Student: The target is a bacterial DUF4145 domain-containing protein: MDKEFLKEAVDCFEIGANRAAIIMTWILAMDHLFAYILAHKLTDFNEALSKDKGVKISSVFQRDDFSEIKETKFIELCRAAGIISNDVRKILDQKLGTRNSCAHPSGVTVNKSKVIDFIEDLVANIILKFPV

The starting antibody Fv, numbered sequentially along each chain, is: VH: EVQLVQSGAEVKKPGSSVKVSCKASGGTFSDYSISWVRQAPGQGLEWMGGINLIYGLLNYAQKFQGRVTITADESTSTAYMELSSLRSEDTAVYYCARQRVQTLSGFSWGQGTLVTVSS VL: NFMLTQPHSVSESPGKTVTISCTRSSGSIKRQYLYWYQQRPGSAPTTVIYRGNERSSGVPDRFSGSIDSSSNSASLTISGLKTEDEADYYCQSFSLVFVRGVFGGGTKLTVL

Here is the predicted structure of the unmutated complex.
Amino acid sequence: MDKEFLKEAVDCFEIGANRAAIIMTWILAMDHLFAYILAHKLTDFNEALSKDKGVKISSVFQRDDFSEIKETKFIELCRAAGIISNDVRKILDQKLGTRNSCAHPSGVTVNKSKVIDFIEDLVANIILKFPV
Amino acid sequence: EVQLVQSGAEVKKPGSSVKVSCKASGGTFSDYSISWVRQAPGQGLEWMGGINLIYGLLNYAQKFQGRVTITADESTSTAYMELSSLRSEDTAVYYCARQRVQTLSGFSWGQGTLVTVSS
Amino acid sequence: NFMLTQPHSVSESPGKTVTISCTRSSGSIKRQYLYWYQQRPGSAPTTVIYRGNERSSGVPDRFSGSIDSSSNSASLTISGLKTEDEADYYCQSFSLVFVRGVFGGGTKLTVL
């Protein structure tokens, strides 16, 4: 699944669909982390989640449960649980900001060099760093 | 230790094609990215193209676009590079090089294949 | 599209330190995608540095790699220079996702 999505993100980039490539790569990176946590870090994640009073669920046990957690909170919980390093947290926070800019009809443009950096950073620091 | 064993030297006429093989030992073949690099006599290294087997991603350097074809056969753990419409300036040693994708490892290099293009 | 520029040659005496530069013409140089190769006459290249600063197995500690973001360059530093270090050295940028490689022009190191 990750293999097909990454290829589609690269294909979007190759035809100049820059915002789509960023949004698709972000979705892939988040989906990858969800799978990694479910497979390898579920206890650690749920311990951190249970201590957080700002989220309406107290545990995750399936993929769809992550939809109950805002992305900024999810990144925070991953750091609190020790699943990601502070460097990875900073990368994710920055890339979330870029994704949010691309998801709005704001007129903000993203040049090819920024798309390349976005994809390469998420692949190196999420997809490859957290093998499922 | 990873070993990449390439096919033997070839002498070709202008206008013909050459297909160089690169057989890998060790590791799971589909875990790798494979690059083809050439070096003309007395010259530097020149990247020709490559394939990322995990993601099915393939690219060629612009200079070789339309003349080079890179393929891989998982069943024999062998990658191939075919260069068509050969010219005398294609005389070079051709290398394959392999990187483990998951770890962004260093490249392991094949021994090289001399291709001589002469009339 | 970008180029990697290396000096054509460098020379230095045994026991001294040499630094070989690799400057990227456009776009940001990325440590994770930066490699250094050593090639002795008549031999295939061997990887000495990967991911900008990681030594390959068997490479002595006197080899080190670094990135300088302000000059958009990578450096290979060889301290305690030995005659066996005499070789050609190439830097490479390789994007794994886009499958795109670029070599520097190479640097001939002479140990006098």
């Amino acid at each position: 699944m990750d293999k097909e999505f990454l290829k589609e993100a690269v294909d979007c980039f190759e035809i100049g669909a820059n915002r789509a490539a960023i949004i698709m790569t972000w979705i892939l990176a988040m989906d990858h982390l969800f799978a990694y946590i479910l497979a390898h870090k579920l206890t650690d994640f749920n311990e951190a989640l249970s201590k957080d009073k700002g989220v309406k669920i107290s545990s995750v046990f399936q993929r769809d449960d992550f939809s109950e957690i805002k992305e900024t909170k999810f990144i925070e919980l991953c750091r609190a649980a020790g699943i990601i390093s502070n460097d990875v947290r900073k990368i994710l926070d920055q890339k979330l900001g870029t994704r949010n800019s691309c998801a709005h009809p704001s007129g903000v443009t993203v040049n090819k060099s920024k798309v390349i950096d976005f994809i390469e950073d998420l692949v190196a620091n999420i997809i490859l760093k957290f093998p499922v | 230790e990873v070993q990449l064993v390439q096919s033997g030297a070839e002498v070709k006429k202008p206008g013909s094609s050459v297909k160089v093989s690169c057989k890998a030992s060790g590791g799971t073949f589909s875990d790798y990215s494979i690059s083809w690099v050439r070096q003309a006599p007395g010259q530097g290294l020149e990247w020709m193209g490559g394939i990322n087997l995990i993601y099915g991603l393939l690219n060629y350097a612009q200079k070789f676009q339309g003349r080079v074809t890179i393929t891989a056969d998982e069943s024999t753990s062998t990658a191939y590079m075919e260069l068509s419409s050969l010219r005398s300036e294609d005389t070079a040693v051709y290398y394959c090089a392999r990187q483990r994708v998951q770890t962004l490892s260093g490249f392991s290099w094949g021994q090289g294949t001399l291709v001589t293009v002469s009339s | 599209n970008f180029m990697l520029t290396q000096p054509h040659s460098v020379s230095e005496s045994p026991g001294k330190t040499v630094t070989i530069s690799c400057t990227r013409s456009s776009g940001s140089i990325k440590r994770q995608y930066l490699y250094w190769y050593q090639q002795r006459p008549g031999s295939a290249p061997t990887t000495v540095i990967y991911r900008g600063n990681e030594r390959s197995s068997g490479v002595p500690d006197r080899f080190s790699g670094s990135i300088d973001s302000s000059s958009n360059s990578a450096s290979l530093t060889i301290s305690g220079l030995k005659t066996e270090d005499e070789a050609d050295y190439y830097c490479q940028s390789f994007s794994l996702v886009f499958v795109r490689g670029v070599f520097g022009g190479g640097t001939k190191l002479t140990v006098l």

All structures and shifts in binding here come from prediction, not measurement.

The first mutant is light-chain S95→G, at a serine that hydrogen-bonds to target E120. How does it fare?

Tutor: It is disfavored by the calculation. Glycine only grazes target E120, and heavy-chain L57 loses contact with target K7. Removing the side chain may leave a gap or loosen CDR-L3. The starting design remains the incumbent, the best so far.

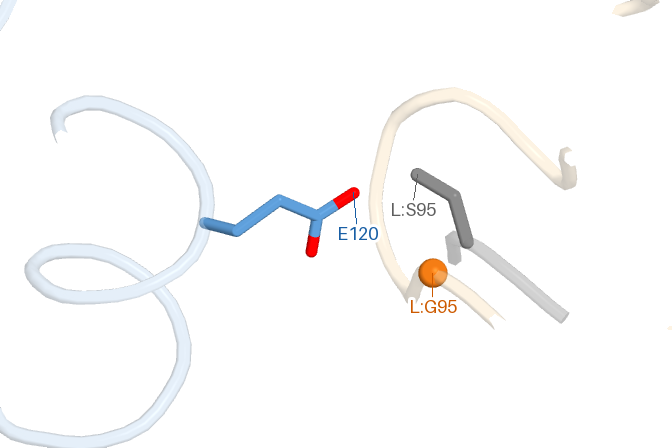
Light-chain S95→G beside target E120, with the old side chain gray, the new one orange and target residues blue. Only one of the repeated predictions is pictured each time, with dashes for its possible hydrogen bonds; some don't hold up in repeat predictions, and the text doesn't count them.

Student: What about light-chain K30→E/Y33→F/S95→I/V97→L? Of these, K30 forms a salt bridge with target D117, Y33 and S95 hydrogen-bond to target E120, and V97 lies against target L6, I119 and V123.

Tutor: That set is strongly disfavored, and no reliable pose emerges. Placing glutamate near target D117 probably turns attraction into repulsion, but no substitution is isolated here.

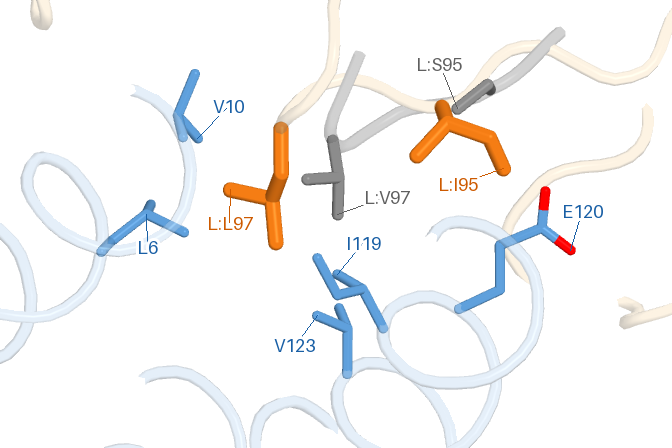
Light-chain V97→L/S95→I with target L6, V10, I119, E120 and V123.

Student: Next is heavy-chain V101→L with light-chain F98→I. The valine just brushes target L128, while the phenylalanine nestles among target V10, F13, I116, I119 and E120.

Tutor: The pair is computed to be highly unfavorable, leaving the binder's placement uncertain. Isoleucine may be unable to cover the broad, mostly hydrophobic patch under the ring, though the heavy-chain substitution could also contribute.

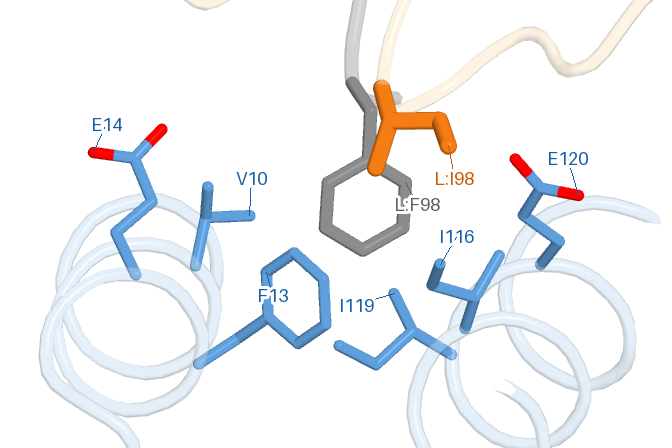
Light-chain F98→I with target V10, F13, I116, I119 and E120.

Student: And heavy-chain L104→Y with light-chain S95→N? The leucine rests on target L128, and the serine bonds to target E120.

Tutor: The calculation strongly disfavors it and gives no dependable complex. A rigid tyrosine ring might crowd target L128, or asparagine might fit poorly beside target E120; the effects cannot be separated.

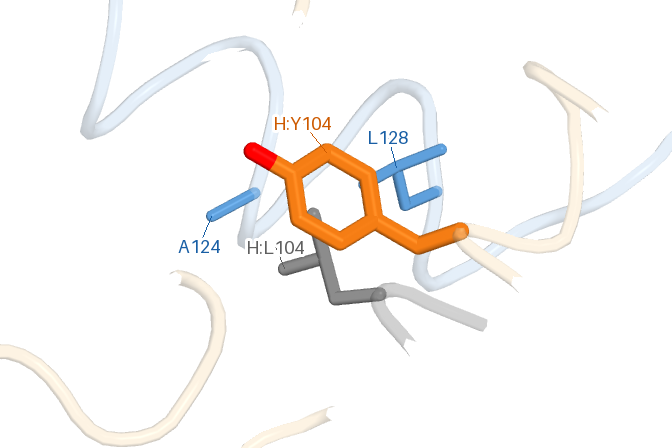
Heavy-chain L104→Y with target A124 and L128.

Student: How about heavy-chain Y55→F alone? This CDR-H2 tyrosine leans on target K3 and L6.

Tutor: It is computed to be very unfavorable, with no trustworthy pose. Only a hydroxyl is removed, so that group seems to matter in this version of the loop, but the contacts do not explain why.

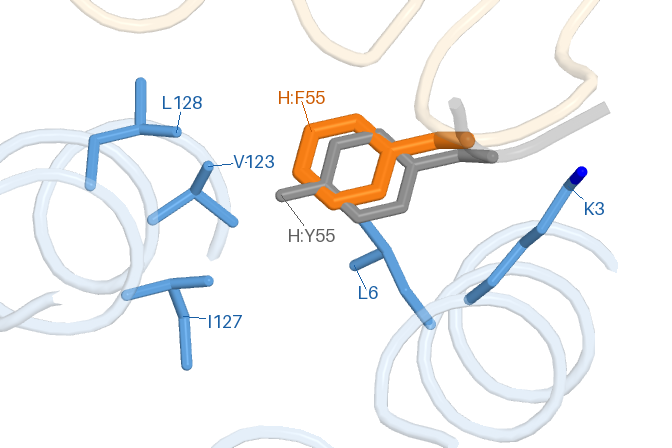
Heavy-chain Y55→F with target K3, L6, V123, I127 and L128.

Student: Its neighbor, heavy-chain I54, also touches target K3. What does I54→E do?

Tutor: It is computed to be roughly neutral, so the incumbent stays. Glutamate still lies against target K3, but no salt bridge appears despite the opposite charges. This contact apparently does not require a hydrophobic residue.

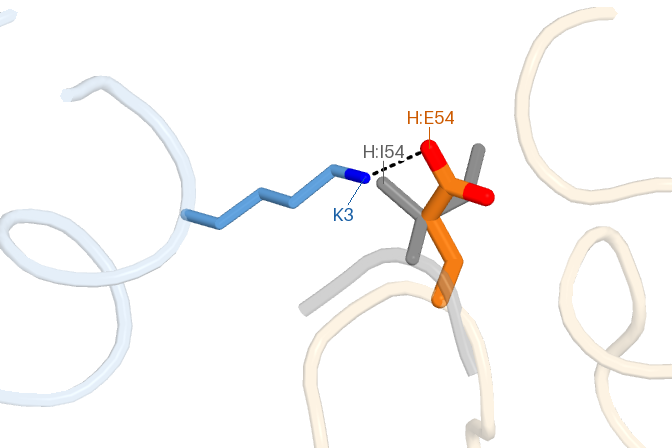
Heavy-chain I54→E beside target K3.

Student: Then comes heavy-chain V101→A with light-chain Q32→R. The valine skims target L128, and the glutamine hardly reaches target A124 and N125.

Tutor: This mutant is heavily disfavored and cannot be placed with confidence. Such faint original contacts offer little explanation; perhaps one of these residues supports the shape of its loop.

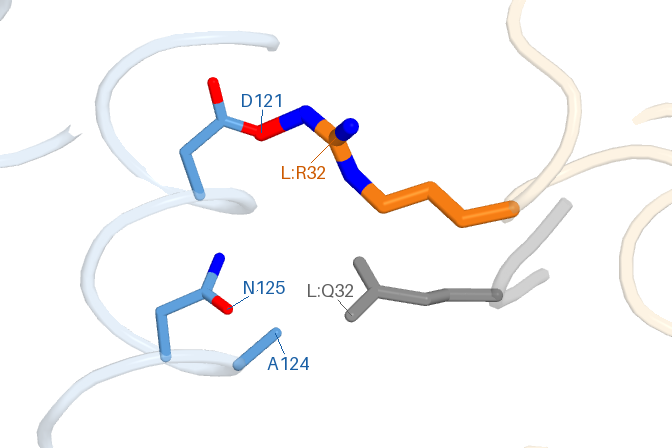
Light-chain Q32→R with target D121, A124 and N125.

Student: What happens with heavy-chain L104→M, at the CDR-H3 leucine resting on target L128?

Tutor: It is favored by the calculation and becomes the incumbent. Methionine keeps target L128 and also reaches target A124, while light-chain L96 gains contact with target L128. A longer, flexible, unbranched side chain probably follows this nonpolar surface more closely.

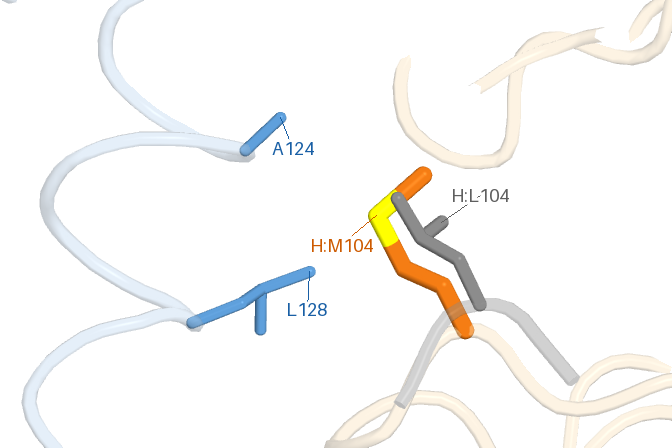
Heavy-chain L104→M with target A124 and L128.

Student: On that background, consider heavy-chain L53→Q/I54→K/Y55→F with light-chain Q32→Y. The leucine has no lasting contact, the isoleucine touches target K3, the tyrosine touches target K3 and L6, and the glutamine grazes target D121, A124 and N125.

Tutor: The combination is computed to be favorable, and all four substitutions carry forward. Heavy-chain Q53 brushes target K3, heavy-chain K54 lies on target L128, and heavy-chain F55 meets target L6, I127 and L128. Light-chain Y32 settles against target I116 and E120. CDR-H2 seems to shift toward a more hydrophobic patch. Since heavy-chain Y55→F alone is strongly disfavored in the starting design, its effect appears to depend on its surroundings, and no single substitution earns the credit.

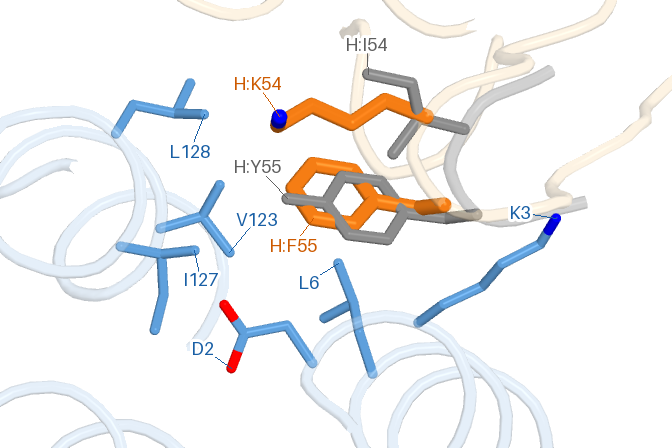
Heavy-chain Y55→F/I54→K with target K3, L6, V123, I127 and L128.

Student: Now take heavy-chain F55→L with light-chain S95→N. The ring covers target L6, I127 and L128, and the serine still bonds to target E120.

Tutor: The calculation disfavors this by a wide margin, and the pose is unresolved. Leucine may span the patch less well than a ring, although light-chain S95→N also features in an earlier, strongly disfavored pair.

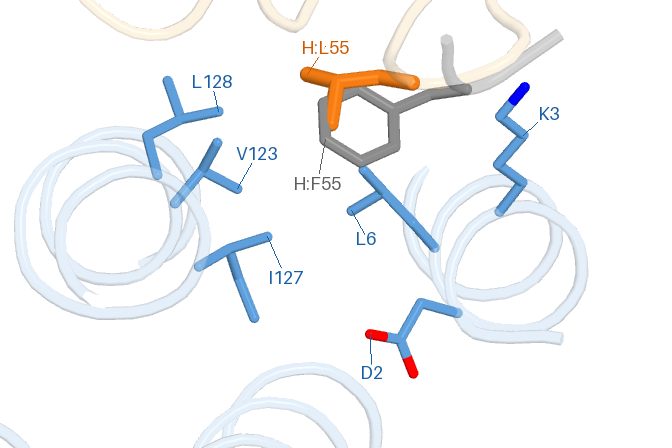
Heavy-chain F55→L with target K3, L6, V123, I127 and L128.

Student: What of heavy-chain Q102→M with light-chain L96→F? The glutamine hydrogen-bonds to the backbone of target L128, and the leucine presses against that same residue.

Tutor: They are computed to be highly unfavorable, with no reliable arrangement of the chains. Methionine's side chain cannot donate that hydrogen bond, and phenylalanine may be too bulky; either could be responsible.

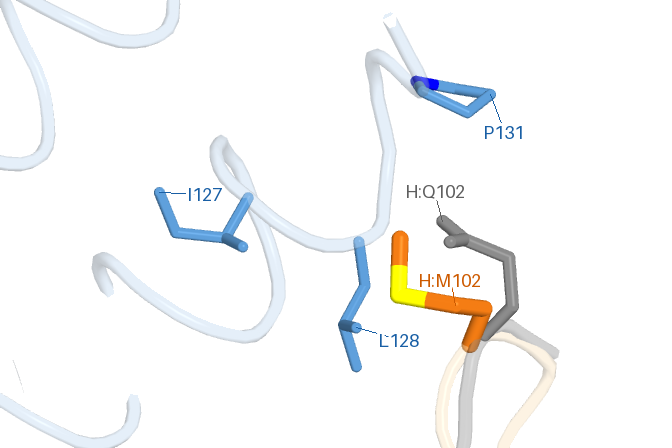
Heavy-chain Q102→M with target I127, L128 and P131.

Student: Another mutant combines heavy-chain F55→H/L57→G/Q102→D with light-chain V97→H. In order, the old residues contact target L6, I127 and L128; target L6, K7 and V10; the backbone of target L128; and target E120 and V123.

Tutor: It is strongly disfavored, and no convincing pose is found. Trading hydrophobic side chains for histidine or glycine plausibly erodes the packing, and aspartate cannot donate a hydrogen bond as glutamine does. Their separate costs are unknown.

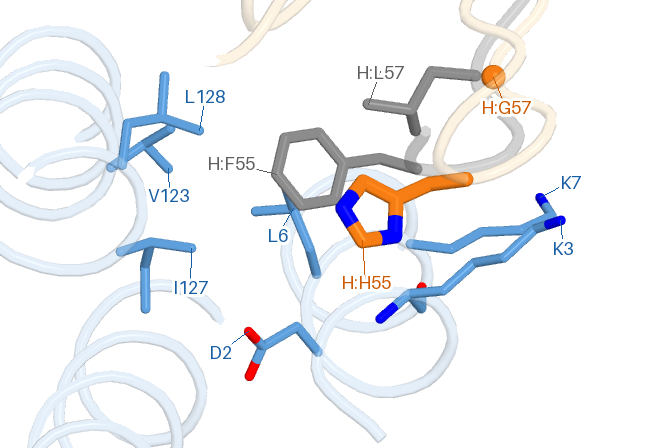
Heavy-chain F55→H/L57→G, laid onto the earlier design's pose, with target L6, K7, V123, I127 and L128.

Student: How does heavy-chain L57→V with light-chain S95→L do? The old leucine lies along target L6, K7 and V10, and the serine bonds to target E120.

Tutor: The calculation finds it about neutral, and it is not kept. Heavy-chain V57 loses steady contact, while light-chain L95 packs against target E120. Light-chain Y33 gains hydrogen bonds to target D121, and heavy-chain F55 gains target V123, but that ring and light-chain L96 both lose target L128. Gains and losses may cancel.

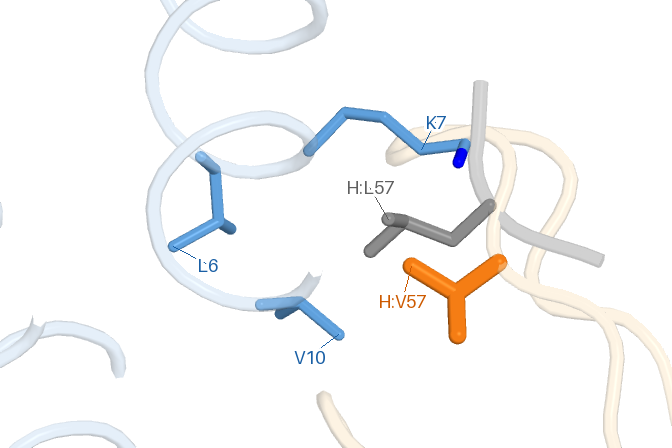
Heavy-chain L57→V with target L6, K7 and V10.

Student: And light-chain R31→S/L96→Y? The arginine touches target S113 and I116 and forms a salt bridge with target D117; the leucine sits on target L128.

Tutor: That is computed to be very unfavorable. Serine only skims target D117 and E120. Tyrosine contacts target V123 and L128, but heavy-chain M104 loses target L128. The missing salt bridge and displacement by the larger ring are both plausible costs.

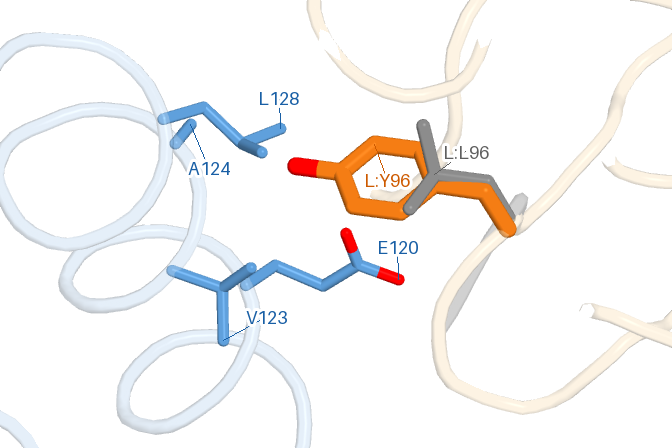
Light-chain L96→Y with target E120, V123, A124 and L128.

Student: What about light-chain Y32→K/S95→L? The tyrosine lies against target I116 and E120, and the serine hydrogen-bonds to the latter.

Tutor: The calculation favors this pair, making it the incumbent. Lysine hydrogen-bonds to target N125, though it sits near the like charge of target K129, and leucine packs against target E120. Light-chain Y33 again bonds to the side chain and backbone of target D121, and heavy-chain F55 again reaches target V123. Both mutants containing light-chain S95→L show these gains, suggesting that leucine adjusts the fit, but neither tests it alone.

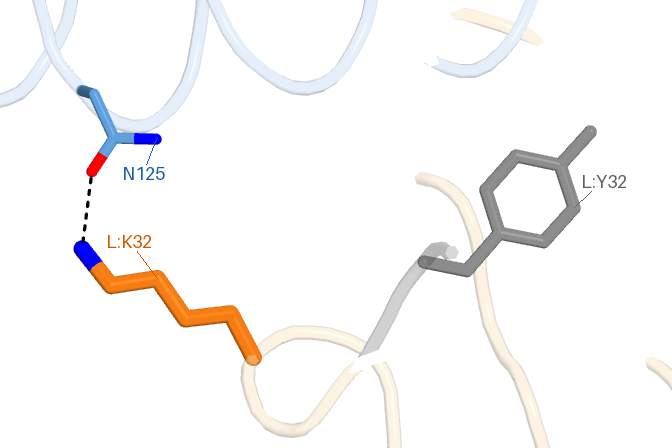
Light-chain Y32→K beside target N125, with the earlier binder laid onto the mutant's pose.

Student: Consider heavy-chain K54→A with light-chain V97→F. The lysine rests on target L128. The valine fits among target L6, I119, E120 and V123, with a backbone hydrogen bond to that glutamate.

Tutor: It is heavily disfavored, with no dependable pose, so the incumbent stands. Phenylalanine may overfill the valine's niche, and alanine may fall short of target L128.

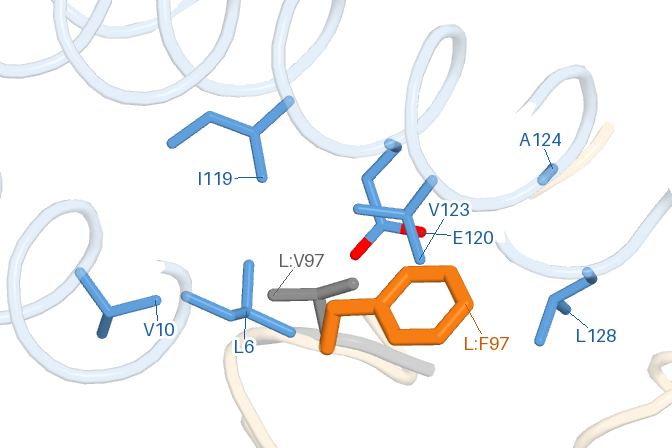
Light-chain V97→F with target L6, V10, I119, E120 and V123.

Student: Which design is best overall?

Tutor: It carries heavy-chain L53→Q/I54→K/Y55→F/L104→M and light-chain Q32→K/S95→L. The calculation strongly favors it over the start, and its interface is predicted with confidence. Its sequence is: VH: EVQLVQSGAEVKKPGSSVKVSCKASGGTFSDYSISWVRQAPGQGLEWMGGINQKFGLLNYAQKFQGRVTITADESTSTAYMELSSLRSEDTAVYYCARQRVQTMSGFSWGQGTLVTVSS VL: NFMLTQPHSVSESPGKTVTISCTRSSGSIKRKYLYWYQQRPGSAPTTVIYRGNERSSGVPDRFSGSIDSSSNSASLTISGLKTEDEADYYCQSFLLVFVRGVFGGGTKLTVL

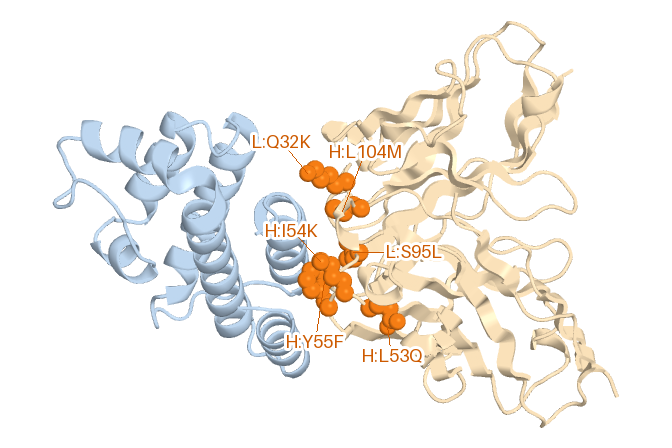
The whole final complex, with the target pale blue, the binder pale orange and side chains that differ from the start as orange spheres.

Student: What does this target want from a binder?

Tutor: The predictions favor closely fitted hydrophobic side chains over its helices. These include an aromatic light-chain F98 against target V10, F13, I116 and I119, a compact light-chain V97 near target L6 and V123, and a ring at heavy-chain position 55, where phenylalanine suits only some contexts. Around target L128, they favor flexible heavy-chain M104, aliphatic light-chain L96 and a backbone hydrogen bond from heavy-chain Q102.

The acidic stretch of target D117, E120 and D121 is best matched in the models by positive light-chain K30 and R31, with hydrogen bonds from light-chain Y33 and the CDR-L3 backbone. Light-chain L95 and K32 are favored together, packing against target E120 and bonding to target N125.

The predictions argue against glycine at light-chain position 95. More tentatively, because these substitutions come in groups, they argue against removing positive charge near target D117, shrinking the interface rings, or forcing rings into light-chain positions 96 and 97 or heavy-chain position 104.